# Mutating a minibinder against a Chloroflexota class III-fold aminotransferase

The starting design was a helical, 94-residue minibinder that sat with its first two helices and nearby loops against an aminotransferase class III-fold pyridoxal phosphate-dependent enzyme from Chloroflexota. Nothing was tested at the bench; all structures and outcomes here were computed.

Target, possibly one domain of the enzyme: MIVDKNIPALATETGAYFQGKLTALAEKHSFIEEVRGMGLLIAIQMNEEIAGATVTAALPEGLLINAVRPNMVRFMPPLNVTREEIDEAVAILDKVFTNINN

Starting binder: NPLPFDEELTIQQMKKAVDIYLKKDDDSYEVILYQLYQILFNAEDKVPKKDRAKILERLKKIITEYVEKKVKDPEKREKILKAVYEAIEELKNQ

Modelled complex:
């Protein structure tokens, strides 16, 4: 019932923006194998077991993500997430991924 | 192998969701309800079915205490608490 709300239309446009930004991020960080999602239900599949480290580093920065598997993270954005907030989230991820890769 | 349930992480995520909701201008009930539901659903999925109700009740008490201490506006406080209770009741009935 809670997930039956008419969210898909808003989530689809914002979700596409988010996926586009993450796909661009994947071009920079080769351990990102796949960005997949439907609306705001977005996950990153990786070829390294760094999901836990990513969640740990991202939480103090204010990013809500879930480590679904050792090599997969899933995002939990608010319904009213803005493109500006998505840009900020992607910047946080870029920083976290850069530090792990160093 | 799947990651185990992390209660402290879940508590911090619920607190962060409340904090984000308080900072944004959009105070719609659906925003806070949906975000709390997502956090709880993802956490509960890592818990054996027989333990889910007990864990959800513990999380409910912890986040209720946080909201009562953190949120000064009585109307906003009541709205957030209603969302906490509704999200947890929805999960208990699955």
């Amino acid at each position: 019932m809670i997930v039956d709300k008419n969210i898909p239309a808003l989530a689809t446009e914002t979700g596409a923006y988010f996926q586009g930004k993450l796909t661009a991020l994947a071009e920079k960080h080769s351990f990102i194998e796949e960005v997949r999602g439907m609306g705001l239900l977005i996950a990153i599949q990786m070829n390294e077991e760094i999901a836990g480290a990513t969640v740990t580093a991202a939480l103090p920065e204010g990013l809500l993500i879930n480590a679904v598997r050792p090599n997969m993270v899933r995002f939990m954005p608010p319904l009213n997430v803005t493109r500006e907030e998505i840009d900020e989230a992607v910047a946080i991820l870029d920083k976290v991924f850069t530090n792990i890769n160093n | 192998n799947p990651l185990p349930f992390d209660e402290e992480l879940t508590i911090q995520q619920m607190k962060k969701a409340v904090d984000i909701y308080l900072k944004k201008d959009d105070d719609s009930y659906e925003v806070i309800l949906y975000q709390l539901y997502q956090i709880l659903f993802n956490a509960e999925d890592k818990v054996p079915k027989k333990d889910r109700a007990k864990i959800l009740e513990r999380l409910k008490k912890i986040i209720t205490e946080y909201v009562e201490k953190k949120v000064k506006d009585p109307e906003k406080r009541e709205k957030i608490l209603k969302a906490v209770y509704e999200a947890i009741e929805e999960l208990k009935n699955q």

The binder's N-terminal loop lay on target Ala67 and Arg69, while helix 1 covered Val55, Gly62 and Leu64. The next loop reached target Asn80 and Glu85, and helix 2 ran past Pro78, Met76 and Asn66. This served as the first working design, the reference against which a mutant was judged.

## Asn1→Phe/Lys16→Ala/Asp26→Leu

Binder Asn1 grazed target Pro70, Lys16 in helix 1 rested on Gly62 and Leu64, and loop residue Asp26 met Asn80. The triple mutant was predicted to be very damaging and could not be placed reliably. Shortening Lys16 may have removed useful packing, but no single mutation could be blamed.

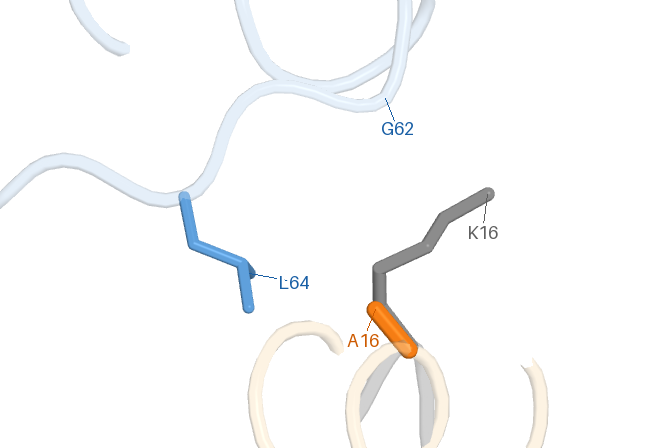
Binder Lys16→Ala laid onto the earlier pose, with the old side chain gray, the new one orange, and target Gly62 and Leu64 blue. Dashes in these pictures mark polar contacts in a single prediction; some don't hold up in repeat predictions, and the text doesn't count them.

## Leu3→Tyr

Leu3, in the binder's N-terminal loop, leaned on target Ala67 and Arg69. Predicted affinity was lower with tyrosine. The binding pose became uncertain, perhaps because a rigid aromatic ring fitted this spot poorly.

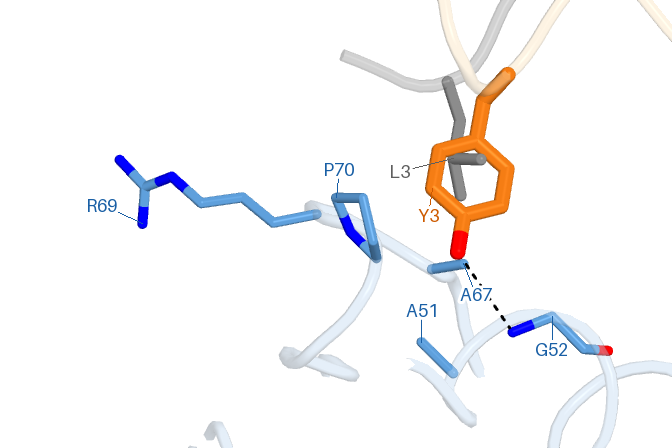
Binder Leu3→Tyr beside target Ala67, Arg69 and Pro70.

## Lys24→Gln

The binder's loop residue Lys24 lay against target Asn80, hydrogen-bonded to its backbone and formed a salt bridge with Glu85. Glutamine was predicted to impair binding. No dependable pose emerged, but a neutral amide cannot make that salt bridge, which probably contributed.

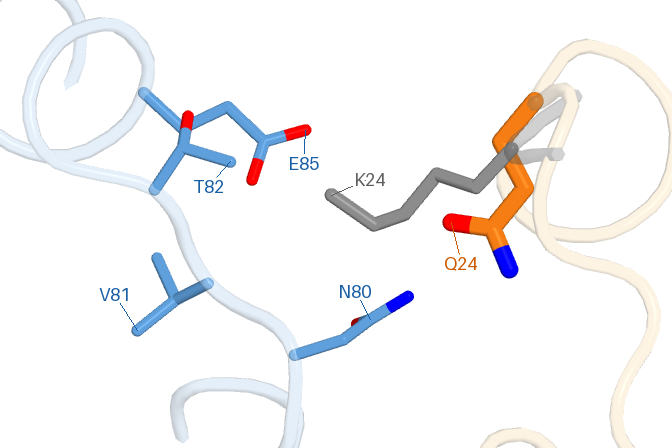
Binder Lys24→Gln near target Asn80 and Glu85.

## Ile39→Lys

Ile39, in binder helix 2, packed against target Met76. The lysine mutant came out behind in the prediction. Its placement was unresolved; pressing a charge against a nonpolar methionine was a plausible cost.

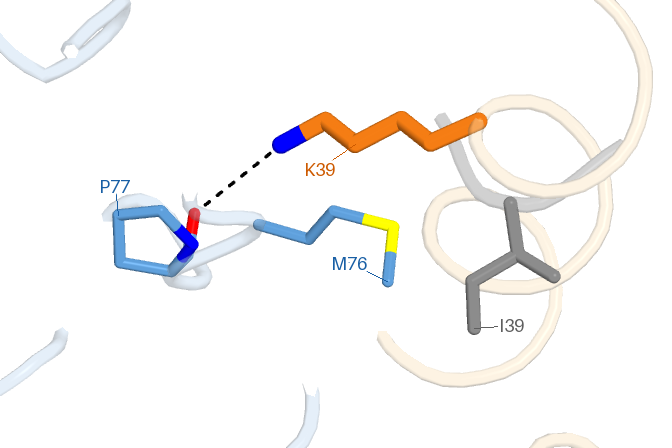
Binder Ile39→Lys with target Met76 and Pro77.

## Ala87→Gly

Ala87, in binder helix 4, only brushed target Ile2. Glycine was predicted to be harmless but offered no gain, so it was not kept. Gly87 had no lasting target contact, and binder Asp26 lost its packing with Asn80, suggesting that neither contact mattered much.

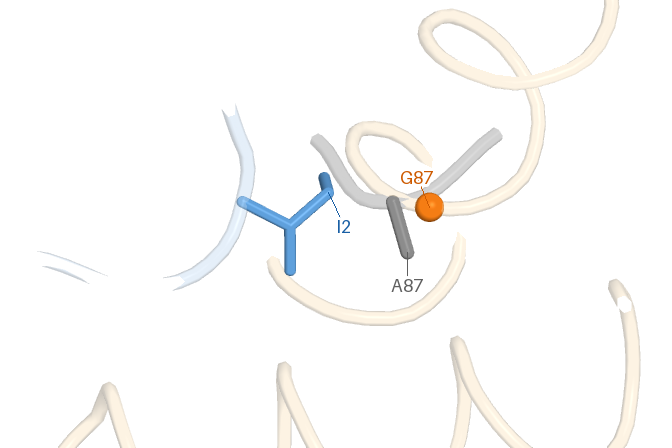
Binder Ala87→Gly near target Ile2.

## Leu3→Ile

This mutation put a β-branched isomer in place of the binder leucine touching target Ala67 and Arg69. It was predicted to improve binding, and the mutant became the working design. Ile3 retained both contacts and also reached Pro70. Branching nearer the backbone may have given a snugger fit or a steadier loop.

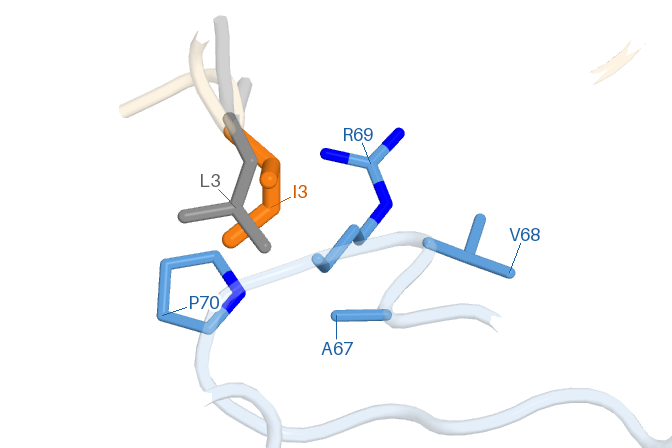
Binder Leu3→Ile alongside target Ala67, Arg69 and Pro70.

## Asn1→Gln/Ala17→Val/Gln35→Arg

Binder Asn1 and helix 1 residue Ala17 made glancing contact with target Pro70 and Leu64, respectively. Gln35, in helix 2, hydrogen-bonded to the target's Met76 backbone and rested on Pro78. Together the mutations were predicted to be severely harmful, leaving no trustworthy pose. Arginine might have disrupted the hydrogen bond, or valine might have crowded Leu64; their effects could not be separated.

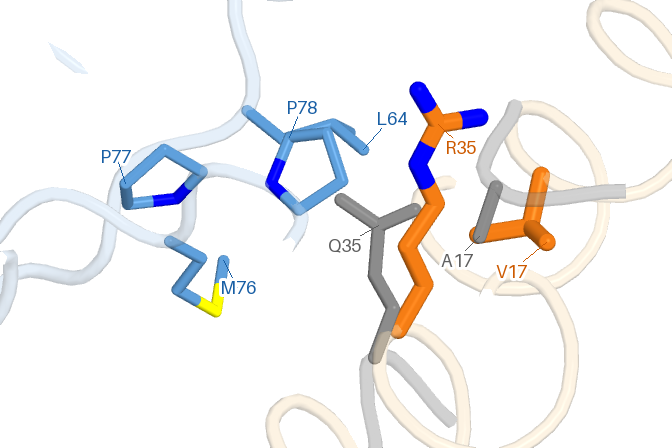
Binder Gln35→Arg and Ala17→Val with target Leu64, Met76 and Pro78.

## Lys24→Arg

Here the binder lysine spanning target Asn80 and Glu85 was exchanged for another positive residue. Predicted affinity was lower. Yet arginine preserved the salt bridge and backbone hydrogen bond, while adding a hydrogen bond to Asn80 and packing against Pro78. The contacts did not readily explain the result, though binder Gln35 lost its own contact with Pro78.

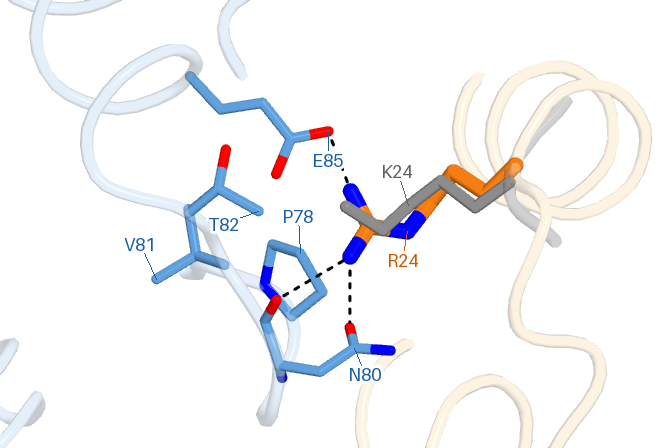
Binder Lys24→Arg among target Pro78, Asn80 and Glu85.

## Tyr37→Phe

Tyr37, in binder helix 2, lay against target Ile2 and Val3. Removing its hydroxyl was predicted to be tolerated, with essentially no change, and tyrosine stayed. Phe37 made no persistent target contact, so this packing probably contributed little.

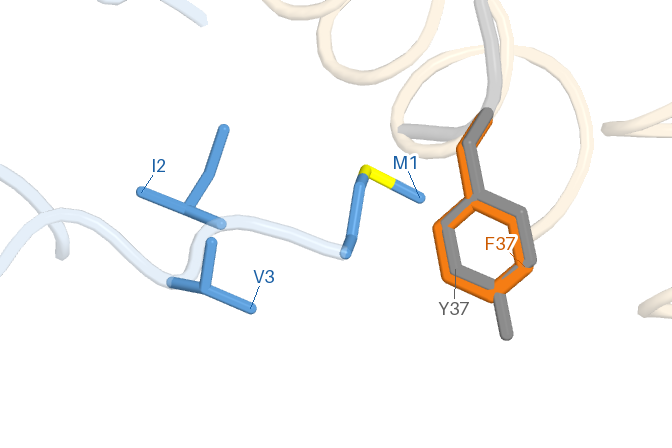
Binder Tyr37→Phe near target Met1, Ile2 and Val3.

## Glu90→Val

Glu90, in binder helix 4, also touched target Ile2. Valine was predicted to be harmful. Both this position and binder Tyr37 lost contact with Ile2. Since the Tyr37 contact had seemed dispensable, the cost may have come from Glu90's own packing or from valine's weaker preference for helices.

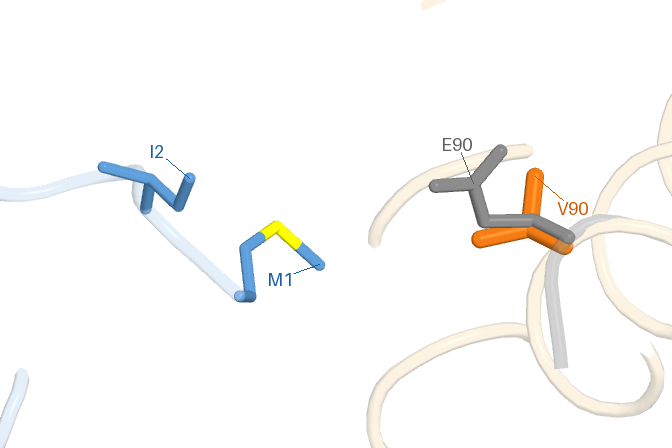
Binder Glu90→Val beside target Met1 and Ile2.

## Ile3→Arg

The working design's Ile3 sat on target Ala67, Arg69 and Pro70. With arginine, the mutant came out far behind in the prediction. It had no well-defined pose, and repulsion from Arg69 together with lost nonpolar packing was a likely explanation.

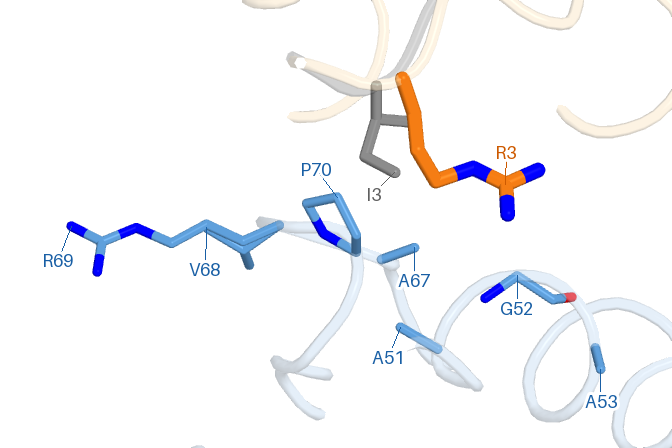
Binder Ile3→Arg with target Ala67, Arg69 and Pro70.

## Lys16→Leu

In binder helix 1, Lys16 contacted target Gly62 and Leu64 without a salt bridge to the target. Leucine was predicted to be advantageous and was carried forward. It touched the same residues, and binder Ile39 now packed against Leu64 too. The patch apparently suited a hydrocarbon side chain with no charge to keep hydrated.

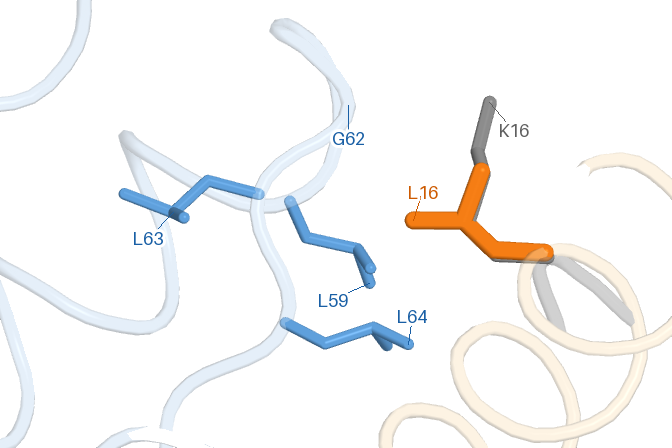
Binder Lys16→Leu near target Leu59, Gly62 and Leu64.

## Leu9→Ile/Gln38→Met/Asp45→Lys

Leu9, in binder helix 1, rested on target Val55. In helix 2, Gln38 skimmed target Phe75, Met76 and Pro77, while Asp45 had no stable partner on the target. The combination was predicted to be helpful, and all three mutations entered the working design.

Ile9 packed against target Leu59 instead, Met38 only grazed Met76, and Lys45 still made no lasting contact. Repacking at position 9 was one possible cause and the shift in overall charge another, but none of these mutations was tried alone.

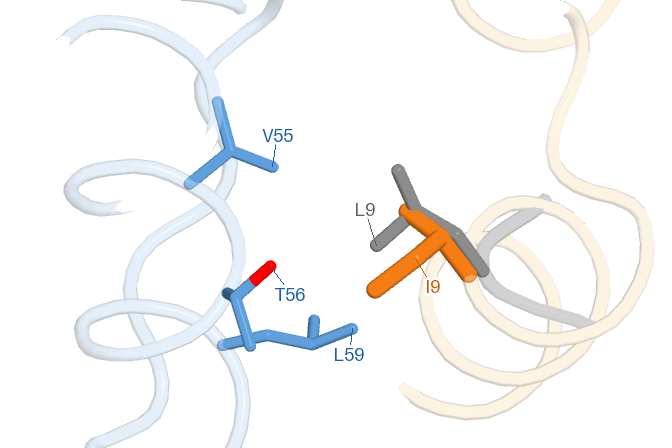
Binder Leu9→Ile beside target Val55, Thr56 and Leu59.

## Lys24→Arg in the updated working design

Binder Lys24 still engaged the target's Asn80 backbone and Glu85. Arginine was again predicted to impair binding. It kept those polar interactions, added a hydrogen bond to Asn80 and packed against Pro78 rather than Asn80.

Binder Val31 likewise moved from Asn80 to Pro78, Gln35 traded target Leu64 for Pro77, and Met38 settled onto Met76. The bulkier guanidinium group may have nudged its neighbours into a less favorable arrangement.

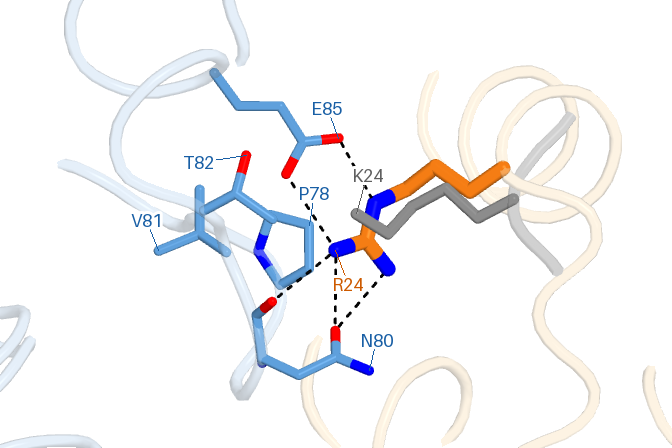
Binder Lys24→Arg with target Pro78, Asn80 and Glu85.

## Lys24→Gly

This mutation removed the binder side chain that reached target Asn80 and Glu85. Predicted affinity was much lower. Gly24 held no consistent contact with the target, and extra loop flexibility probably compounded the loss of the salt bridge and hydrogen bond.

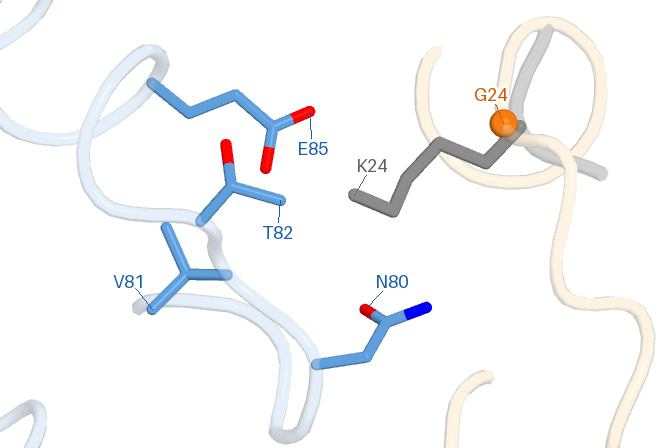
Binder Lys24→Gly near target Asn80 and Glu85.

## Ile3→Leu/Leu16→Tyr/Glu30→Asp

Binder Ile3 covered target Ala67, Arg69 and Pro70, Leu16 lay on Gly62 and Leu64, and Glu30 in helix 2 lightly touched Leu79. The mutant was predicted to be highly damaging and was dropped.

Leu3 kept the same partners, so reaching Pro70 was not unique to isoleucine. Tyr16 retained its packing and hydrogen-bonded to the Gly62 backbone, Asp30 formed a salt bridge with target Lys5, and binder Ile9 picked up Val55. However, binder Gln35 and Ile39 both lost target Leu64. The large tyrosine may have displaced helix 2 from that residue, although its role was not isolated.

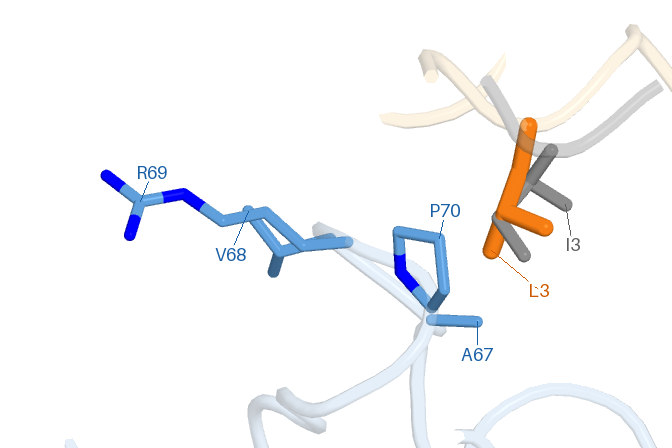
Binder Ile3→Leu alongside target Ala67, Arg69 and Pro70.

## The final design

The best design carried Leu3→Ile/Leu9→Ile/Lys16→Leu/Gln38→Met/Asp45→Lys. It came out far ahead of the start in the prediction, with a confidently modelled interface.

Final binder: NPIPFDEEITIQQMKLAVDIYLKKDDDSYEVILYQLYMILFNAEKKVPKKDRAKILERLKKIITEYVEKKVKDPEKREKILKAVYEAIEELKNQ

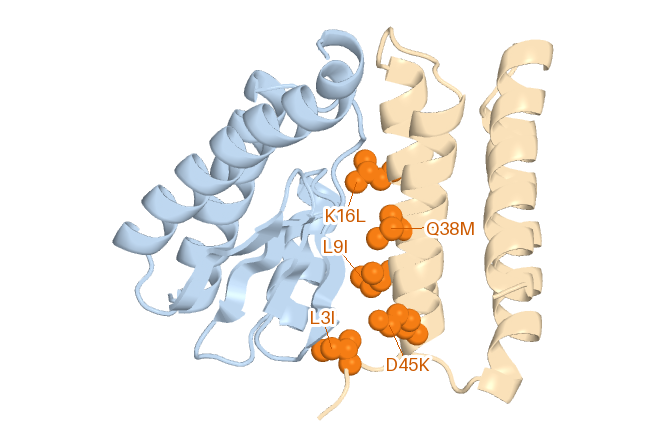
The final complex, with the target pale blue, the binder pale orange and side chains that differ from the start as orange spheres.

## What this target wanted from a binder

The predictions favored medium-sized aliphatic side chains at the packing sites: binder Ile3 on target Ala67, Arg69 and Pro70, Leu16 on Gly62 and Leu64, and Ile39 on Leu64 and Met76. Binder Ile9, on target Leu59, was supported only together with Met38 and Lys45.

Among polar contacts, they favored lysine at binder position 24, facing target Asn80 and Glu85, over glutamine, glycine and even arginine. The final model also had hydrogen bonds from binder Asp26 to Asn80, Gln35 to the Met76 backbone, and Lys46 to Asn66 and the Ala67 backbone, though none was probed alone.

The predictions argued against tyrosine or arginine at binder position 3, lysine at 39 and valine at 90, while tolerating small trims at 37 and 87. They gave no reason to chase extra hydrogen bonds or salt bridges at the expense of existing packing around target Leu64 and Pro78.